A loop tyrosine, set between an asparagine and a lysine, marks this site on a bacterial LRAT domain-containing protein. The binder is a 72-residue minibinder. All structures and binding effects here are computed, and none is measured.

Target sequence: MKIFYGLLLFPLLSHAAVDIAFLEMRNYKGEIIRLEPSGVFAHIAISYNGAWLHSHPHRGVEIISTENLETMGKVKEIVHLTEFPEITEAQVQTFLNKPYDPEFSWDGSRIYCAELIGKLLGIPPQSMTFKADYWRGRLQHLLVGGLGLSPDDIYKHLKNKRAKFCSTVF

Starting binder: MRKLNKKDKKIVKKAEKVLKNFKKFYKDADEFGIRDAMLDFVEDMKEDNPDFDVDPEEMTDLLLKYLGVIPK

The predicted pose of the binder on its target:
Amino acid sequence: MKIFYGLLLFPLLSHAAVDIAFLEMRNYKGEIIRLEPSGVFAHIAISYNGAWLHSHPHRGVEIISTENLETMGKVKEIVHLTEFPEITEAQVQTFLNKPYDPEFSWDGSRIYCAELIGKLLGIPPQSMTFKADYWRGRLQHLLVGGLGLSPDDIYKHLKNKRAKFCSTVF
Amino acid sequence: MRKLNKKDKKIVKKAEKVLKNFKKFYKDADEFGIRDAMLDFVEDMKEDNPDFDVDPEEMTDLLLKYLGVIPK
């Protein structure tokens, strides 16, 4: 009975981990869609059970395969969070099937791509500035302003060693 | 679905090029990505051509149907 139980403990040292995928998207001219003046990411997803949870602009919050996520754009970066637990089924059920928020508001009835991940990770929203020349037909909602997150905001937050995570409140 | 006139046929050929070029970056692009790219193209066409007086979403649907991206 000496070593058998020691071997079982080593796999358990691997805590939960979550991946955040950041997507580059391009317009019809081949230009990168920039949601902020120096931004590069237009979509974001969080790992769940070998797949991804994200808010799709037409289908809302869904679970999507890596293959199908890649049809939306190029997965440019994946951030691996060893300190953050895997999202739970209960957390997924809180958001699953919520419609996409085309107004980019920070409410709970509709949820846009970065809002979903920000709320799951406990990242507080900040003042948003959108680059108006990419959002021609939709810009009035964005120009009103308010608190929110872009995929680029989340990326910067995760790369800051001093970033703090909050418990999910919603 | 409305009939194609002579101007519409020219727009469809340009839209074919838009779709082909978009797929250079996203080989298996989904309907949403293609629709958004096509809508942006139609709005540029309207901005550049005052005589091209169409509803952008309606023309985008028409182009997607002719290109086989969505059902006719």
């Amino acid at each position: 009975m000496k070593i058998f139980y020691g071997l079982l403990l080593f796999p358990l040292l691997s805590h939960a981990a979550v991946d955040i995928a950041f997507l580059e998207m391009r317009n019809y001219k081949g230009e990168i869609i920039r949601l902020e003046p120096s931004g590069v990411f237009a979509h974001i997803a969080i790992s769940y059970n070998g797949a991804w949870l994200h808010s799709h602009p037409h289908r809302g919050v869904e679970i999507i395969s890596t293959e199908n996520l890649e049809t939306m754009g190029k997965v440019k970066e994946i951030v691996h969070l060893t300190e953050f637990p895997e999202i739970t089924e209960a957390q997924v059920q809180t958001f699953l099937n919520k419609p996409y928020d085309p107004e980019f508001s920070w409410d709970g009835s509709r949820i846009y791509c970065a809002e979903l991940i920000g709320k799951l990770l406990g990242i507080p929203p900040q003042s948003m500035t959108f680059k108006a020349d990419y959002w021609r037909g939709r810009l009035q909602h964005l120009l009103v302003g308010g608190l929110g997150l872009s995929p680029d905001d989340i990326y910067k937050h995760l790369k800051n060693k001093r970033a703090k995570f909050c418990s999910t409140v919603f | 679905m409305r009939k194609l006139n002579k101007k519409d046929k020219k727009i469809v050929k340009k839209a074919e090029k838009v779709l082909k070029n978009f797929k250079k970056f996203y080989k298996d692009a989904d309907e949403f990505g293609i629709r958004d790219a096509m809508l942006d193209f139609v709005e540029d066409m309207k901005e550049d051509n005052p005589d091209f007086d169409v509803d952008p979403e309606e023309m985008t649907d028409l182009l997607l149907k002719y290109l086989g991206v969505i059902p006719k």

Each candidate applies one or more swaps to the incumbent, the best design so far, and is compared with it. Swaps always refer to the binder. The first incumbent is the starting design, which the modelling cannot place reliably on the target, so its contacts are unknown.

The first candidate, D44Y, replaces an acid in the binder's second helix with an aromatic ring. It is predicted to weaken binding and is dropped. Its placement is also uncertain, so no contact explains the loss.

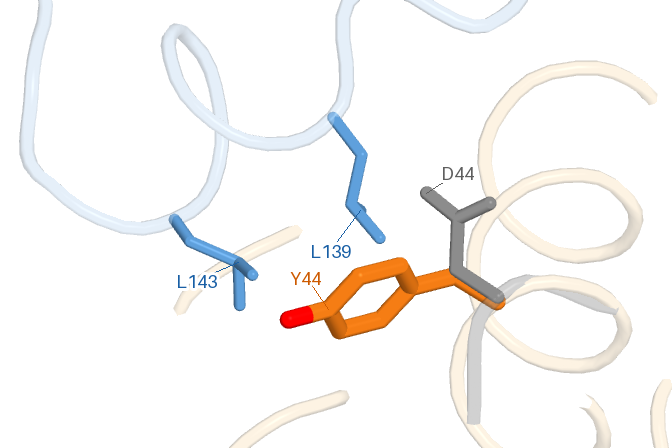
D44Y near target L139 and L143, with the old binder laid onto the new pose, the old side chain gray, the new one orange and target residues blue. Throughout, dashed lines are the polar contacts of just the one model drawn; the description keeps to bonds found in a majority of the models.

D44M puts a flexible, nonpolar side chain at the same position. This too is predicted to diminish binding, with the pose still unresolved. Both swaps remove a negative charge, which may be what matters.

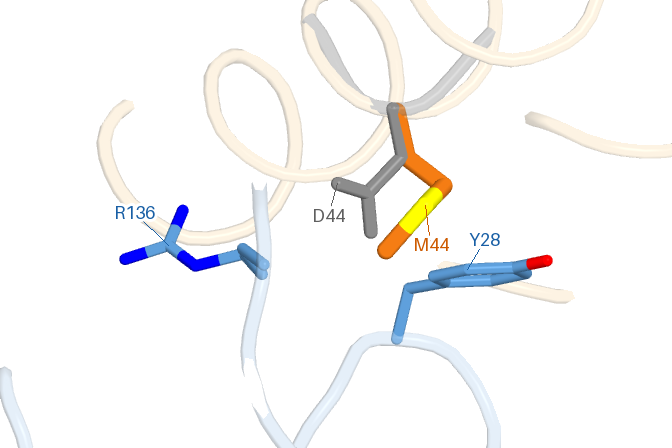
D44M with target Y28 and R136, the old binder laid onto the new pose.

F22S trades a ring in the first helix for a small polar group. Predicted binding stays about level and no dependable pose emerges, so F22 remains.

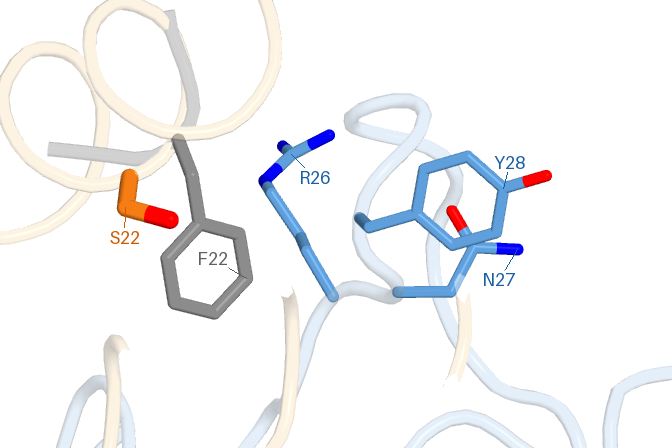
F22S with target R26, N27 and Y28.

V18D, also in the first helix, turns a nonpolar side chain into an acid. The swap is predicted to weaken binding. There are no trustworthy contacts to consult, though aspartate generally suits helices and nonpolar surroundings poorly.

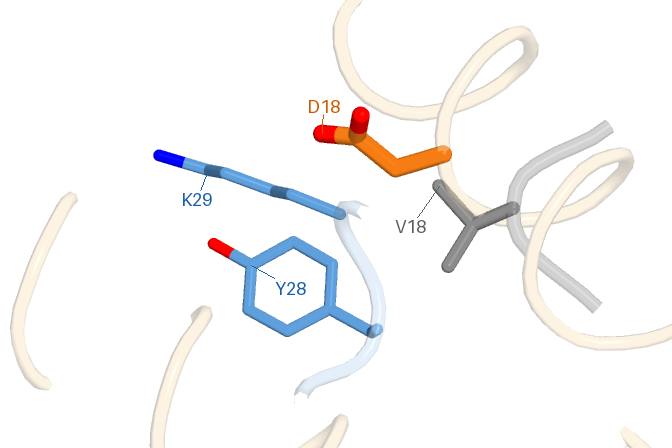
V18D with target Y28 and K29.

The next candidate combines F25K in the first helix, A37M in the second and K72Q at the C-terminus. Together they are predicted to diminish binding. The pose stays uncertain, and no single swap can be blamed.

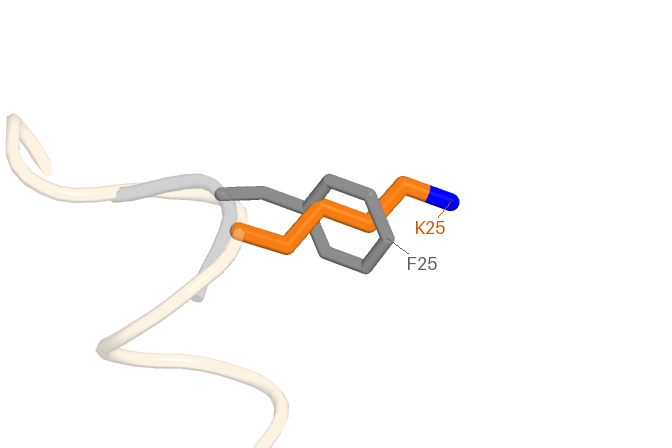
F25K, with the old binder laid onto the new pose and no target residue close enough to draw.

F41V shrinks an aromatic residue in the second helix. It is predicted to weaken binding, again without a settled pose. Lost nonpolar surface is one possible cause.

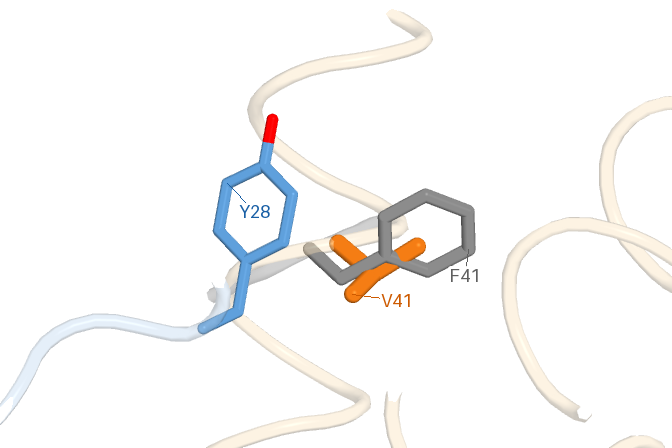
F41V with target Y28, the old binder laid onto the new pose.

A29P places a proline in the loop between those two helices. It is predicted to boost binding greatly and becomes the incumbent, now with a credible pose. P29 itself makes no consistent contact with the target. Proline restricts the backbone, so it may hold the loop in a shape that presents neighbouring residues to the site.

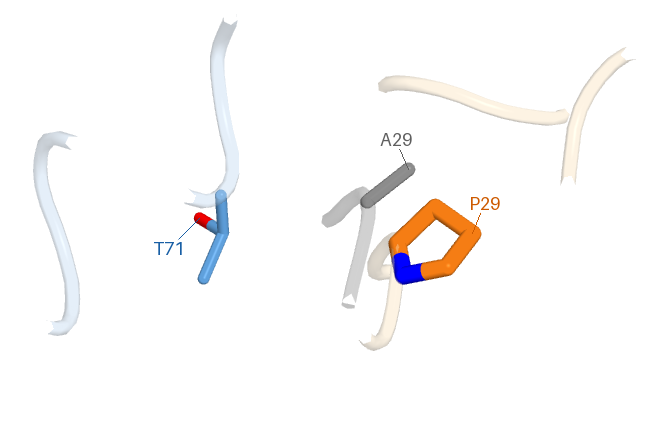
A29P with target T71.

E47W enlarges a second-helix residue that only grazes target R136. The candidate is predicted to diminish binding and is set aside. W47 rests against target G137 and the binder shifts. Binder F32 moves from target H58 to N68, binder D36 switches its hydrogen bond from target H58 to H56, and binder L39 meets H58. Binder D40 also stops packing against target Y28. The bulky ring seems to favor a poorer overall fit.

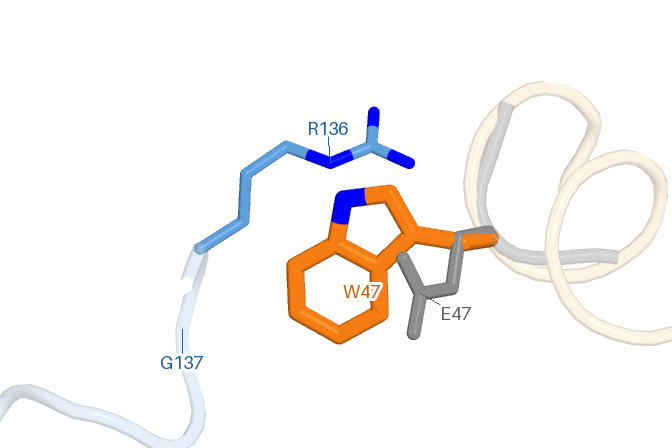
E47W with target R136 and G137, the old binder laid onto the new pose.

E47Q replaces the same glutamate with its neutral amide. Predicted binding is essentially unchanged, and E47 stays. Q47 has no lasting target contact, which suggests that the charge here contributes little.

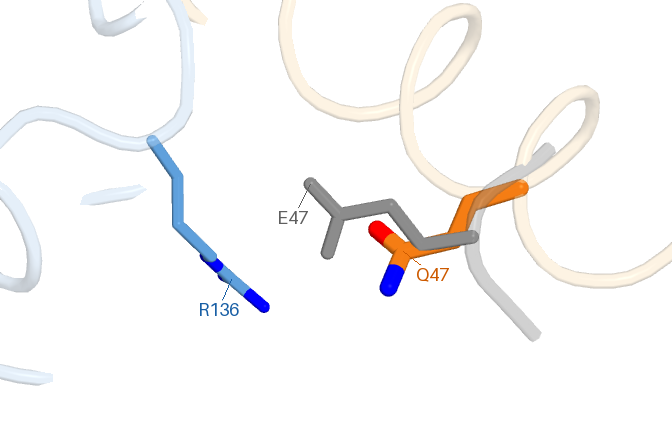
E47Q with target R136.

D40V alters a second-helix aspartate that lies against target Y28 and forms a salt bridge with target R136. It is predicted to weaken binding sharply. The binder no longer has a reliable placement. Valine cannot pair with arginine, so the missing salt bridge is the likely cause.

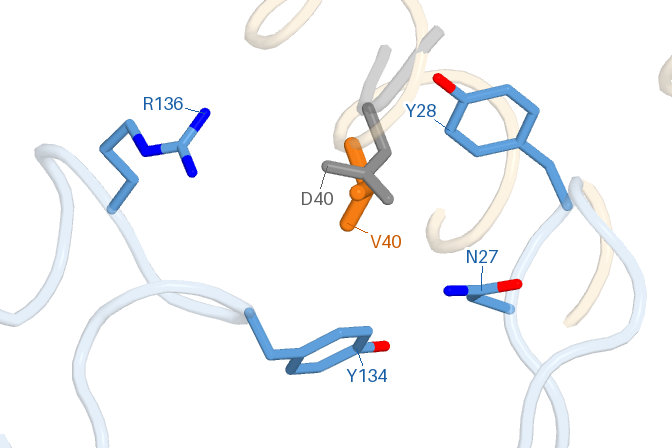
D40V with target N27, Y28, Y134 and R136.

F25Y, D40K and E43P come as one candidate. In the incumbent, F25 sits against target R26 and G30, D40 engages target Y28 and R136, and E43 brushes R136. The trio is predicted to diminish binding severely, and the pose becomes uncertain. Lysine may repel R136 and proline may disrupt the helix, but the effects cannot be separated.

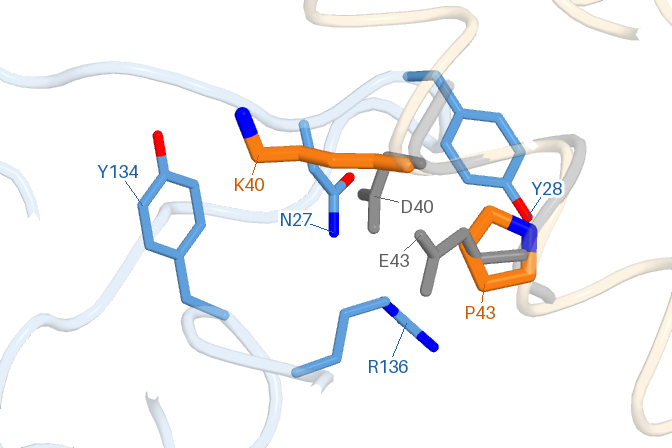
D40K and E43P with target N27, Y28, Y134 and R136, the variant laid onto the earlier design's pose.

E43K alone reverses the charge of the residue brushing target R136. It makes little difference to predicted binding and is not kept. K43 only skims target G137, so the position appears peripheral enough to accept either charge.

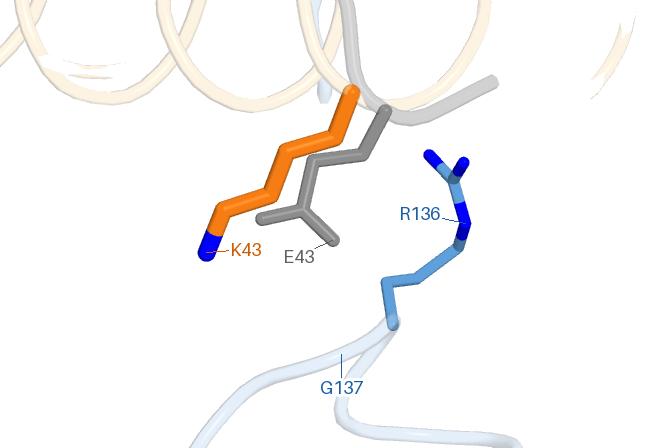
E43K with target R136 and G137.

E43M, D44S and E47D change three acids along the second helix. E43 and E47 touch target R136 lightly, whereas D44 packs against and hydrogen-bonds to target Y28 and forms salt bridges with target K29 and R136. The set is predicted to weaken binding greatly, and no dependable pose survives. D44S is the leading suspect, given those contacts and the earlier losses at position 44, but it is not tested alone.

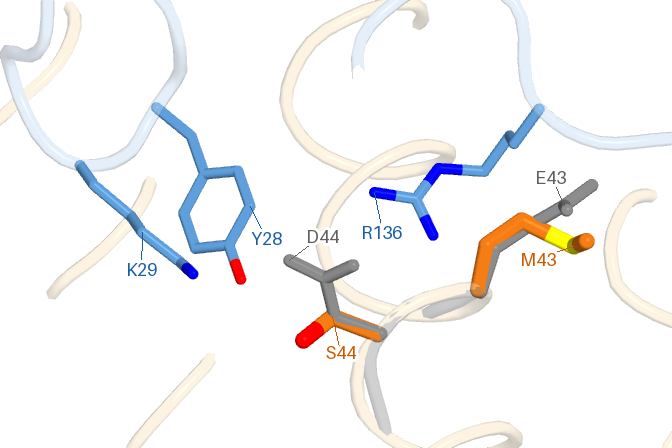
D44S and E43M with target Y28, K29 and R136, the variant laid onto the earlier design's pose.

Y26N shortens a binder loop residue that hydrogen-bonds to the backbone of target R26 and leans on target M72 and G73. The swap is predicted to strengthen binding by a wide margin and joins A29P in the incumbent. N26 makes only slight contact with target R26, while binder F22 gains packing against target N27. These contacts hardly account for so large a gain, though removing the ring may let the binder seat better.

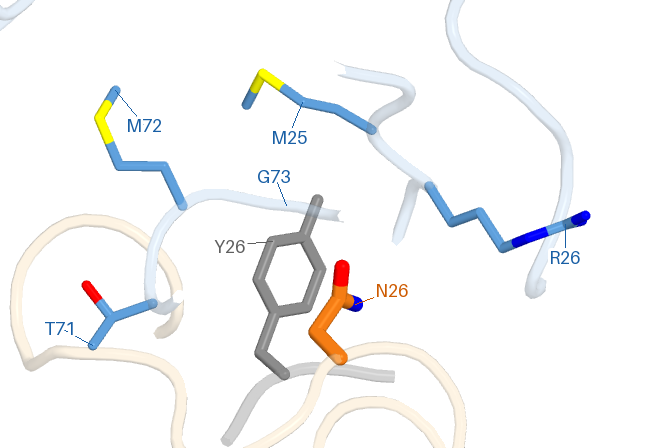
Y26N with target M25, R26, T71, M72 and G73.

G33V adds a side chain early in the second helix, where the glycine has no regular target contact. Predicted binding holds about steady, so the incumbent stands. V33 reaches target M72 and binder A37 gains contact with target Y28, but this extra packing apparently counts for little by itself.

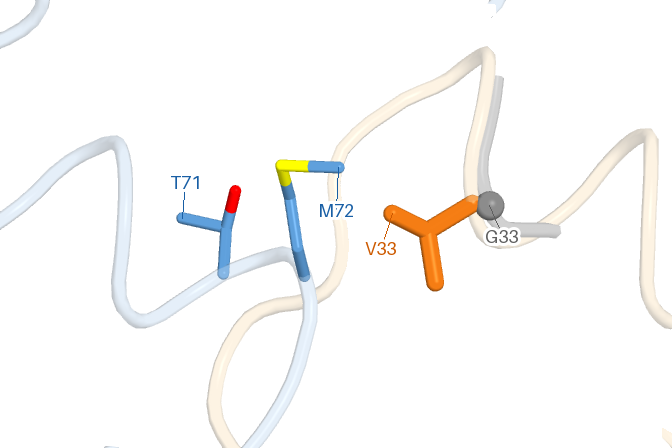
G33V with target T71 and M72.

Another candidate joins G33V with D36E and A37M. Beforehand, G33 makes no steady contact, D36 packs against and hydrogen-bonds to target H58, and A37 just reaches target Y28. The combination is predicted to boost binding, and all three swaps are carried forward. V33 meets target M72, the longer E36 leaves H58 for a salt bridge with target R138, and M37 packs against Y28. Binder N26 and D30 gain hydrogen bonds to the backbone of target T71, and D30 also packs against that residue. Binder F25 loses its contact with target K29, and binder E47 loses a salt bridge with target R136. Since G33V alone is neutral, the gain probably needs D36E, A37M or both, perhaps in concert with the valine.

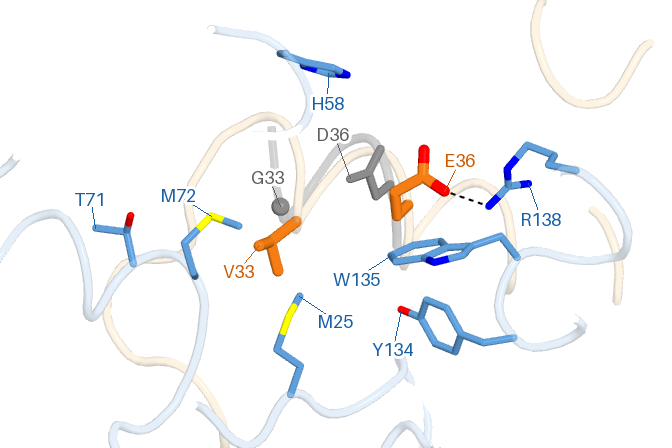
D36E and G33V with target M25, H58, T71, M72, Y134, W135 and R138.

F25Y adds a hydroxyl to the ring resting on target R26 and G30. Binding is predicted to stay much the same, and F25 is retained. Y25 keeps both contacts, so the hydroxyl seems to add nothing. This also suggests that D40K and E43P matter more than F25Y in their earlier combination.

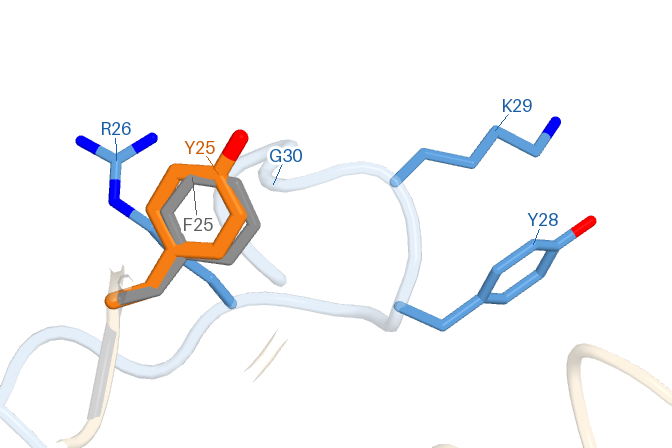
F25Y with target R26, Y28, K29 and G30.

The best design overall carries Y26N, A29P, G33V, D36E and A37M. It is predicted to bind far more strongly than the start, and its interface is modelled with confidence.

Final binder: MRKLNKKDKKIVKKAEKVLKNFKKFNKDPDEFVIREMMLDFVEDMKEDNPDFDVDPEEMTDLLLKYLGVIPK

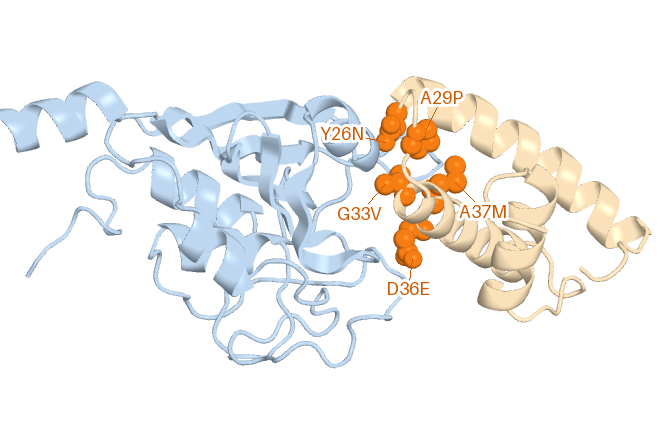
The final complex, with the target pale blue, the binder pale orange and side chains that differ from the start as orange spheres.

The predictions favor a binder that surrounds target Y28 with nonpolar side chains, here V18, F22, M37 and F41, and meets the nearby positive charges with acids. Binder D40 pairs with target R136, binder D44 with target K29 and R136, and binder E36 with target R138, which binder L39 also packs against. An aromatic ring at binder position 25 covers target R26 and G30.

At the other patch, the favored binder loop has proline at 29 and asparagine rather than tyrosine at 26. Binder D30 hydrogen-bonds to target H56 and T71 and pairs with target R59. Binder F32 lies across target H56, P57, H58 and M72, with binder V33 also on M72. Positions 30, 32 and 39 are never varied, so their roles rest on modelled contacts alone.

The predictions argue most clearly against removing the acid at binder position 40 or 44. They also disfavor aspartate at 18, valine at 41 and tryptophan at 47, while tolerating lysine at 43, glutamine at 47 and tyrosine at 25.